Client: How does a small protein grip a site that combines an exposed strand edge, a hydrophobic patch and positive charges? The target is the Ivy family c-type lysozyme inhibitor from Methylobacterium fujisawaense.

Target sequence: MRRLLHVVVTVAALAPLPAQPVEPLGAALTFPQLVAGNPAYRMAWDRLLAEIPATDQKATFMRSLAGPATPMHAVGGDGRLLMVGTLCEPRNCDANDVVVVMIPPTNRMYAVHRRRVDVPLHLRFLGHPDPAMRAILIGQAKLADRPQAAR

Starting minibinder, 69 residues: VKVDNSIKQIEFMYVDGEYLALVEYKNGDEFLYEFKTKKSYLKVLRKGRSLGIPVSPLDDNQPVDDSEI

Computed backbone of the complex, before any changes:
């Protein structure tokens, strides 16, 4: 025996407050654009950059946020939403790049700076990522190396 | 990779079907080494352990030897 219940859902919309983050636009934005639009992100990025030796001239593009950048994309898992983007040195993207992971709504960031000078890939992790975050950063970096995707 | 006492630690990982070693040196530099074969990967792991270099994670494919740290 089956009972049909017509639930009249009258959502008298109390118009949702527009306190929603600009996350949809942020998902389309690059990391440099996010930083330019948010002083808290700028400060968090500057803290990561402070981990880089001043003598590392290959990090200049990271300090200026110059060069080709990917739109941020979401990576889910383990109950967290990660926003991932890449940036590379102008005219040298295959040899010098960075992957950034952001964990909204926090200001926490992690990054890996990659330099391909020789057979071993020189890495610098920023933000003290744990083993799981290091694997995420490396995995996203290798995904960005593929020639066809949102490269 | 040259495995010697300039290495502070090695983190072994398997990412997207690739065997990788993240080698941190005592001077703070980190390098990612890619291995074409599991054999060459394990050779680096064993050499690191034999020199007492901290390795992580513990290798599930090889028993932990108490002679290592």
């Amino acid at each position: 025996m089956r009972r049909l219940l017509h639930v009249v859902v009258t959502v008298a919309a109390l118009a949702p407050l527009p306190a929603q983050p600009v996350e949809p636009l942020g998902a389309a934005l690059t990391f440099p654009q996010l930083v330019a639009g948010n002083p808290a992100y700028r400060m968090a990025w500057d803290r990561l950059l402070a981990e880089i030796p001043a003598t590392d001239q290959k990090a200049t593009f990271m300090r200026s946020l110059a060069g080709p950048a990917t739109p941020m994309h979401a990576v889910g898992g383990d109950g967290r939403l990660l926003m991932v983007g890449t940036l590379c040195e102008p005219r040298n993207c295959d040899a010098n790049d960075v992957v950034v992971v952001m964990i909204p709504p926090t200001n926490r960031m992690y990054a890996v700076h990659r330099r391909r000078v020789d057979v071993p890939l020189h890495l610098r992790f920023l933000g003290h990522p744990d083993p799981a975050m290091r694997a995420i950063l490396i995995g996203q970096a290798k995904l960005a190396d593929r020639p066809q995707a949102a490269r | 990779v040259k495995v010697d006492n300039s290495i502070k630690q090695i983190e072994f990982m398997y990412v997207d079907g690739e065997y990788l070693a993240l080698v941190e040196y005592k001077n703070g530099d980190e390098f990612l080494y890619e291995f074409k074969t599991k054999k060459s990967y394990l050779k680096v792991l064993r050499k690191g352990r034999s020199l007492g270099i901290p390795v992580s994670p513990l290798d599930d494919n090889q028993p932990v030897d108490d002679s290592e740290i």

Consultant: Every structure and outcome here is a computed view of the interface, with no laboratory measurement behind it. The binder's third strand pairs with that edge, Glu30 and Leu32 making backbone hydrogen bonds to target Leu123 and Leu121. Binder Met13 and Leu22 cover target Ile138 and Phe125. Binder Glu11 forms a salt bridge with target Arg134, as Glu18 and Glu34 do with target Lys142. Residues numbered above 100 are always the target's.

Client: With the start as the reference, what do Glu18 to Tyr, Leu22 to Glu and Phe31 to Ser do?

Consultant: Predicted affinity falls sharply, and no reliable bound arrangement emerges. The original residues engage Lys142, Phe125, Pro120 and His122, so losing a salt bridge and hydrophobic packing together is a plausible cause.

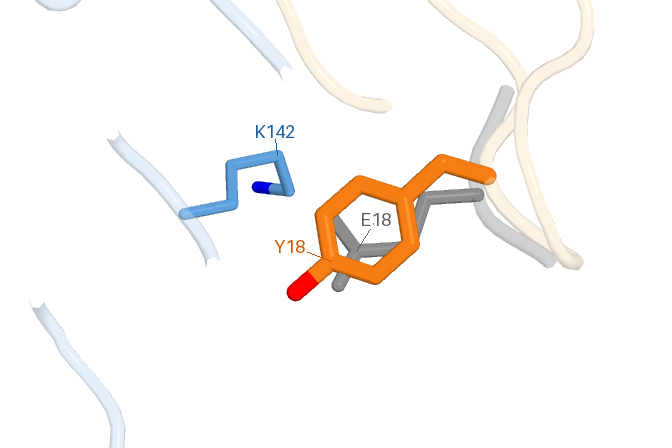
Glu18 to Tyr is overlaid on the reference pose near target Lys142, with the old side chain gray, the new orange and the target blue. These views use one predicted model apiece and draw its polar contacts as dashes; the text goes by what most predictions agree on, which may be fewer bonds.

Client: What about Glu30 to Leu, Phe31 to Pro and Leu32 to Phe?

Consultant: They are predicted to be very harmful, leaving the binder's placement uncertain. All lie on the pairing strand. Proline lacks an amide hydrogen and may distort it, though its effect is not isolated.

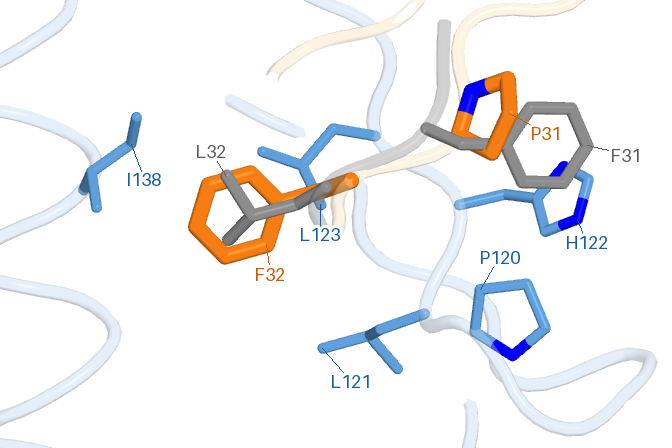
Leu32 to Phe and Phe31 to Pro appear with target Pro120, Leu121, His122, Leu123 and Ile138.

Client: And Leu32 to Trp alone?

Consultant: This substitution is predicted to be neutral, so the reference stays. Tryptophan keeps leucine's backbone bond and packing against Leu123 and Ile138, and also reaches Arg114, Ala141 and Lys142. There seems to be room for a large ring, but no net reward.

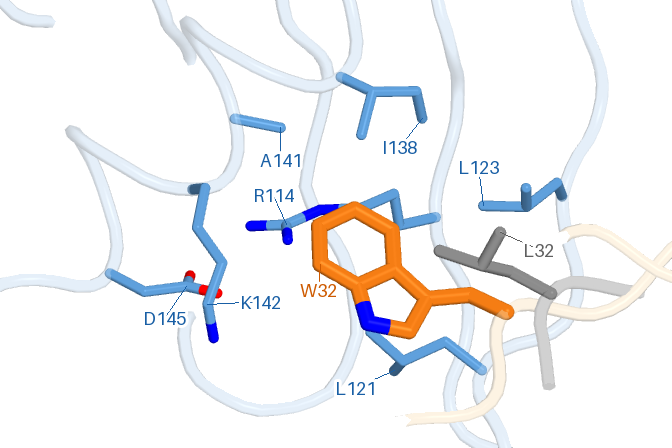
Leu32 to Trp is shown among target Arg114, Leu121, Leu123, Ile138, Ala141 and Lys142.

Client: How do Leu22 to Ala, Asp29 to Lys and Leu32 to Val fare?

Consultant: Computed binding goes down steeply, with no dependable pose. Shortening both leucines probably uncovers Phe125, Leu123 and Ile138. The charge reversal near His122 may also contribute.

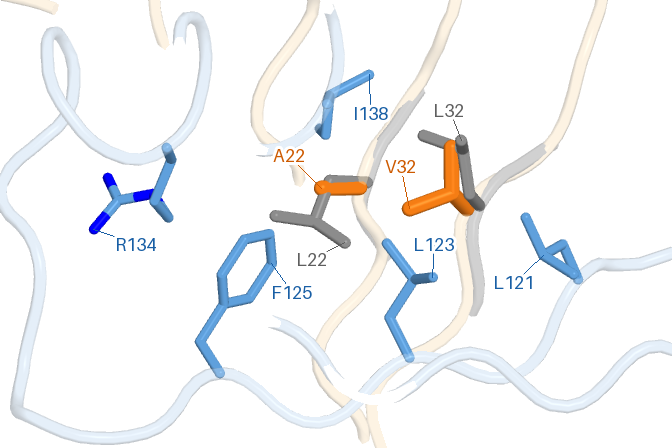
Leu32 to Val and Leu22 to Ala are overlaid on the reference pose by target Leu123, Phe125 and Ile138.

Client: Tyr25 to Lys, Asp29 to Asn and Glu30 to Ala?

Consultant: The set is predicted to be deleterious, and the docking becomes uncertain. The old contacts explain little: Tyr25 has no steady partner, Asp29 only grazes His122, and alanine could retain Glu30's backbone bond.

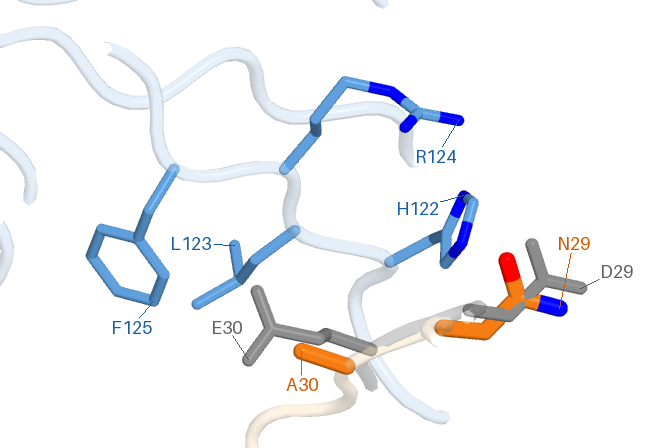
Glu30 to Ala and Asp29 to Asn appear beside target His122, Leu123 and Phe125.

Client: What does Leu20 to Glu do on the second strand?

Consultant: Predicted affinity falls a long way, and the binder has no convincing placement. Leucine only brushes Ile138 and Lys142, yet an acid is a poor replacement despite the nearby lysine. Partly burying a charge beside Ile138 may be too costly.

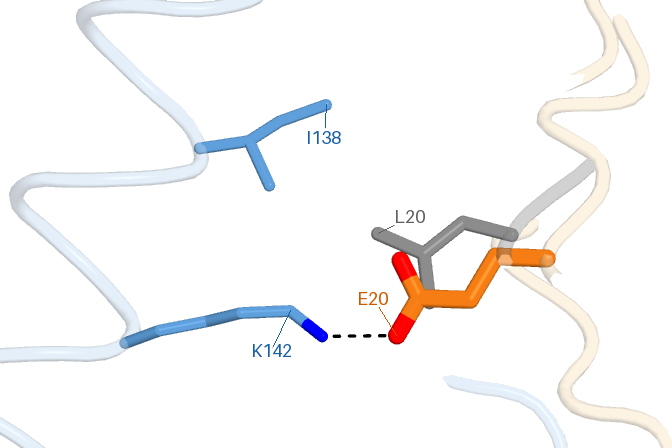
Leu20 to Glu is drawn with target Ile138 and Lys142.

Client: And Glu11 to Arg, Leu22 to Glu and Phe31 to Pro?

Consultant: These are predicted to be strongly deleterious, with no trustworthy complex. Arginine could repel Arg134, glutamate suits Phe125 poorly, and proline removes the ring lying against Pro120 and His122. Any of these could be responsible.

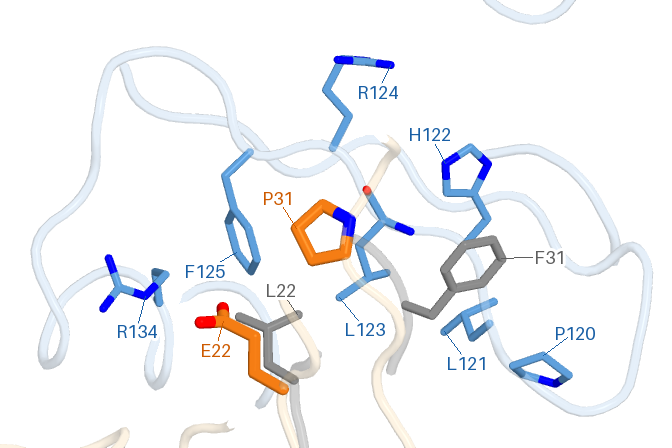
Phe31 to Pro and Leu22 to Glu are overlaid on the reference pose near target Pro120, His122 and Phe125.

Client: What about Val15 to Ile on the first strand?

Consultant: Predicted affinity rises greatly, and this design becomes the reference. Valine scarcely reaches Gly139, whereas isoleucine rests against Ala135 and Ile138. Its extra carbon probably fills space beside the target helix while preserving the branching that strands favor.

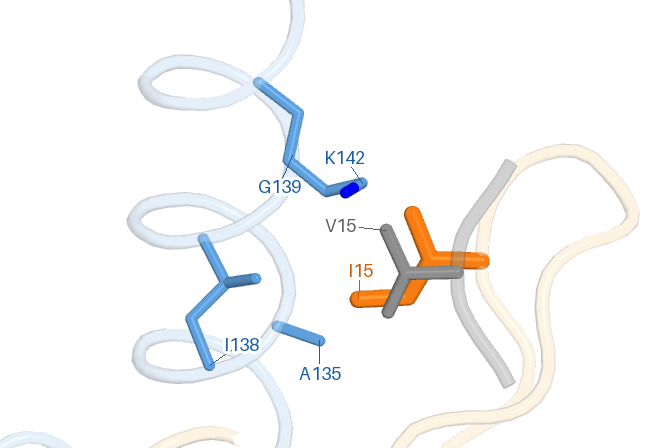
Val15 to Ile faces target Ala135, Ile138, Gly139 and Lys142.

Client: Then Ile15 to Val, with Lys39 to Glu and Arg49 to Lys?

Consultant: Computed binding goes down. Valine keeps Ala135 but loses Ile138. The other substitutions lie on the binder's helix without steady target contacts, making the shorter side chain at 15 the likeliest cause.

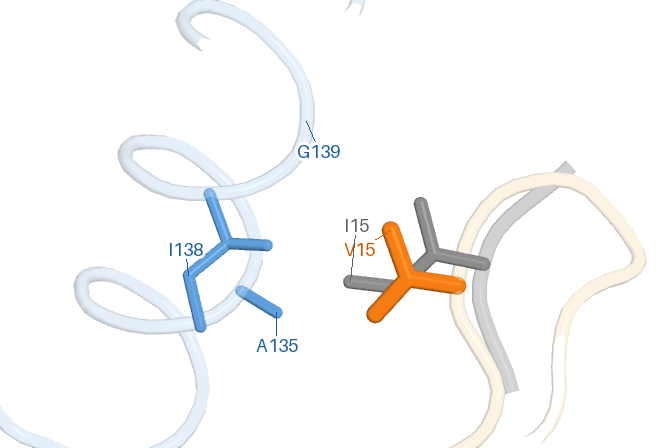
Ile15 to Val appears with target Ala135, Ile138 and Gly139.

Client: Suppose Ile15 to Val comes with Glu18 to Gln and Leu32 to Phe?

Consultant: That is predicted to be very harmful, and the pose is unresolved. It gives up isoleucine's reach and the charge that pairs with Lys142. Phenylalanine's share is unclear, since the larger tryptophan is tolerated there.

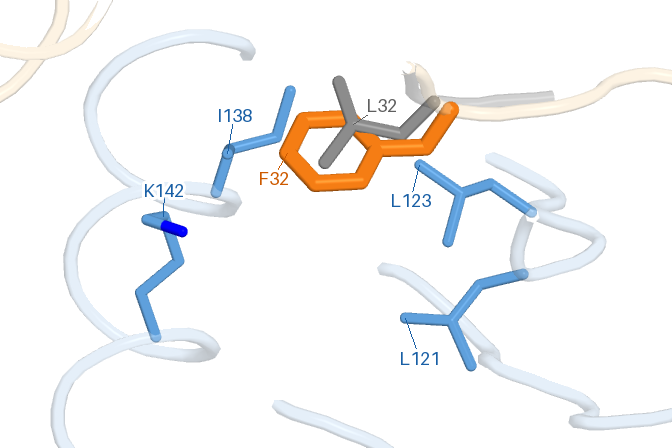
Leu32 to Phe is shown among target Leu121, Leu123, Ile138 and Lys142.

Client: Glu11 to Gln, Phe31 to Ser and Tyr33 to Arg?

Consultant: Predicted affinity falls heavily, leaving no credible pose. The design removes the charge facing Arg134 and both rings around Pro120, plausibly weakening separate parts of the interface at once.

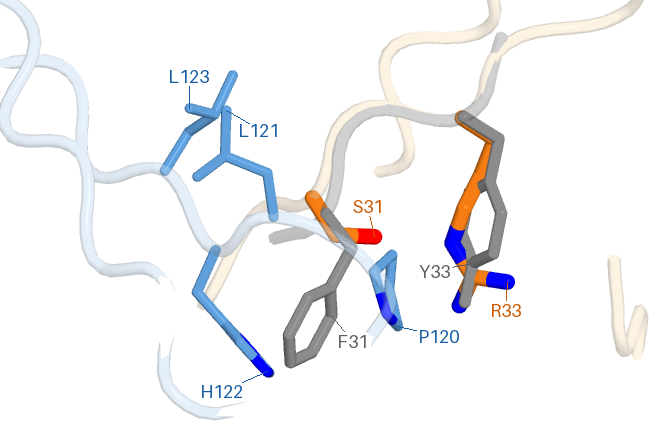
Phe31 to Ser and Tyr33 to Arg appear near target Pro120 and His122.

Client: How about Glu18 to Asp, Asp29 to Glu and Glu30 to Met?

Consultant: Together they are predicted to be beneficial, giving a new reference. Asp18 keeps the salt bridge to Lys142 and also packs against it. The longer Glu29 settles against His122, and Met30 adds contact with Phe125 while retaining the backbone bond. Any of the three may help.

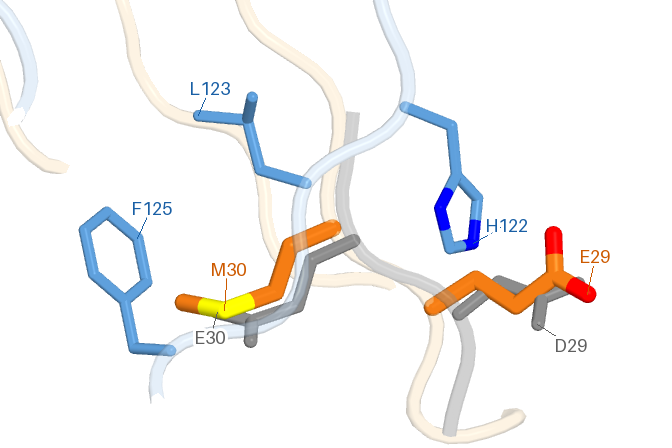
Glu30 to Met and Asp29 to Glu are drawn with target His122, Leu123 and Phe125.

Client: And Phe12 to Tyr, Met30 to Lys and Phe31 to Tyr?

Consultant: Computed binding goes up, and all three enter the reference. Lys30 preserves methionine's contacts, presumably meeting Phe125 with its hydrocarbon stem. Tyr31 still covers Pro120 and His122, and Tyr12 has no steady target contact. Elsewhere, Glu29 gains a hydrogen bond to His122, Met13 reaches Ala135, and Ile15 shifts from Ala135 and Ile138 to Gly139. No single cause stands out.

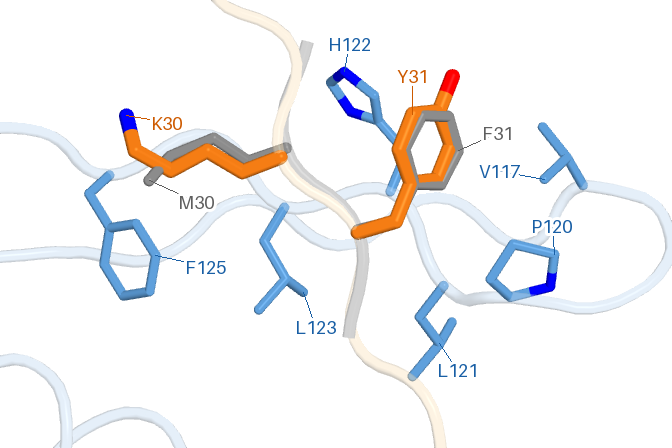
Met30 to Lys and Phe31 to Tyr appear with target Pro120, His122, Leu123 and Phe125.

Client: What follows from Glu29 to Gln, Tyr33 to Phe and Asp59 to Phe?

Consultant: Predicted affinity falls markedly. The contacts do not explain it: Gln29 still hydrogen-bonds to His122, Phe33 still meets Pro120, and loop residue 59 still touches Ala135.

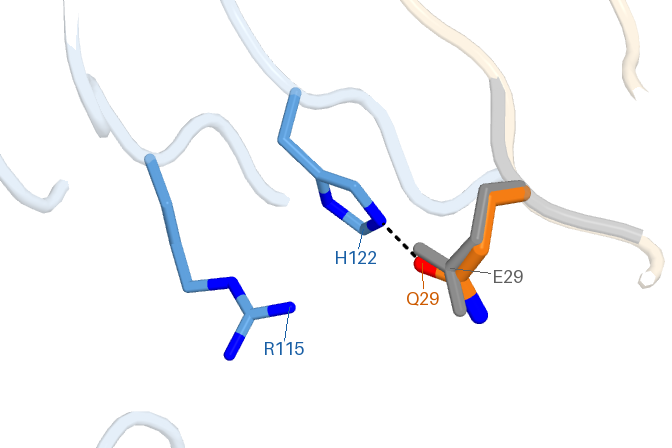
Glu29 to Gln is shown with target Arg115 and His122.

Client: Asp16 to Glu, Leu22 to Ile and Leu32 to Tyr?

Consultant: Computed binding goes down sharply. Glu16, in a loop, turns packing against Arg146 into a salt bridge, and Tyr32 adds a hydrogen bond to Arg114. However, Ile22 contacts Leu123 instead of Phe125. That loss, or a hydroxyl in hydrophobic surroundings, may outweigh the additions.

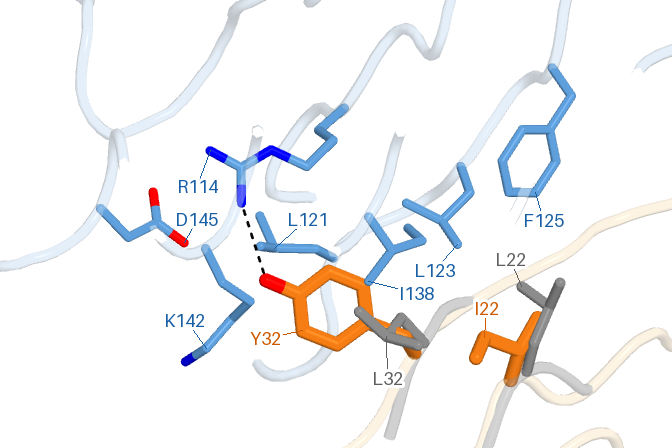
Leu32 to Tyr and Leu22 to Ile sit among target Arg114, Leu123, Phe125 and Ile138.

Client: And Asp16 to Glu with Leu22 to Arg and Leu32 to Gln?

Consultant: This combination is predicted to be highly deleterious, and no clear binding mode remains. Polar side chains replace the leucines covering Phe125, Leu123 and Ile138, probably disrupting the hydrophobic center.

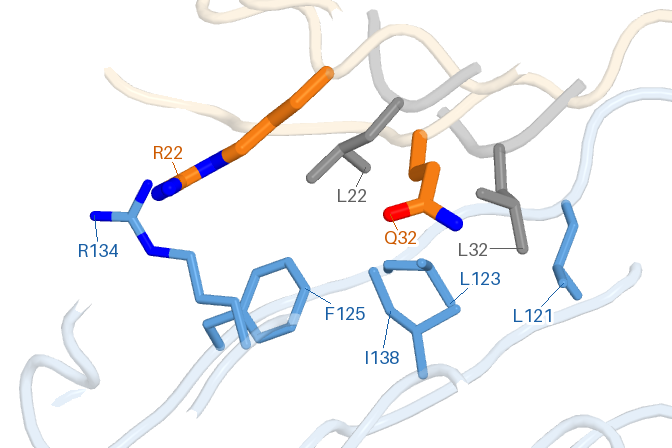
Leu32 to Gln and Leu22 to Arg appear by target Leu123, Phe125 and Ile138.

Client: Which design comes out best overall?

Consultant: The reference carrying Tyr12, Ile15, Asp18, Glu29, Lys30 and Tyr31, whose predicted binding is far better than the start's.

Its sequence: VKVDNSIKQIEYMYIDGDYLALVEYKNGEKYLYEFKTKKSYLKVLRKGRSLGIPVSPLDDNQPVDDSEI

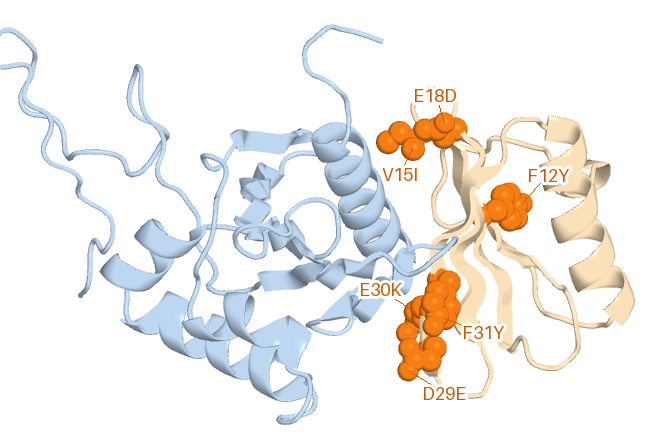
The whole complex shows the target pale blue and the binder pale orange, with side chains that differ from the start as orange spheres.

Client: What does this target want from a binder?

Consultant: The predictions favor a strand whose backbone at binder positions 30 and 32 pairs with target Leu123 and Leu121. They favor aromatic rings at 31 and 33 around Pro120, glutamate at 29 for His122, and a long side chain at 30 beside Phe125. Binder Met13, Leu20, Leu22 and Leu32 supply hydrophobic cover, and isoleucine at 15 is the clearest individual gain. Acids at 11, 18 and 34 meet target Arg134 and Lys142.

They disfavor glutamate at 20 and, judging only from combined substitutions, proline or serine at 31 and small or polar replacements for Leu22 and Leu32. Extra contacts alone do not ensure higher predicted affinity.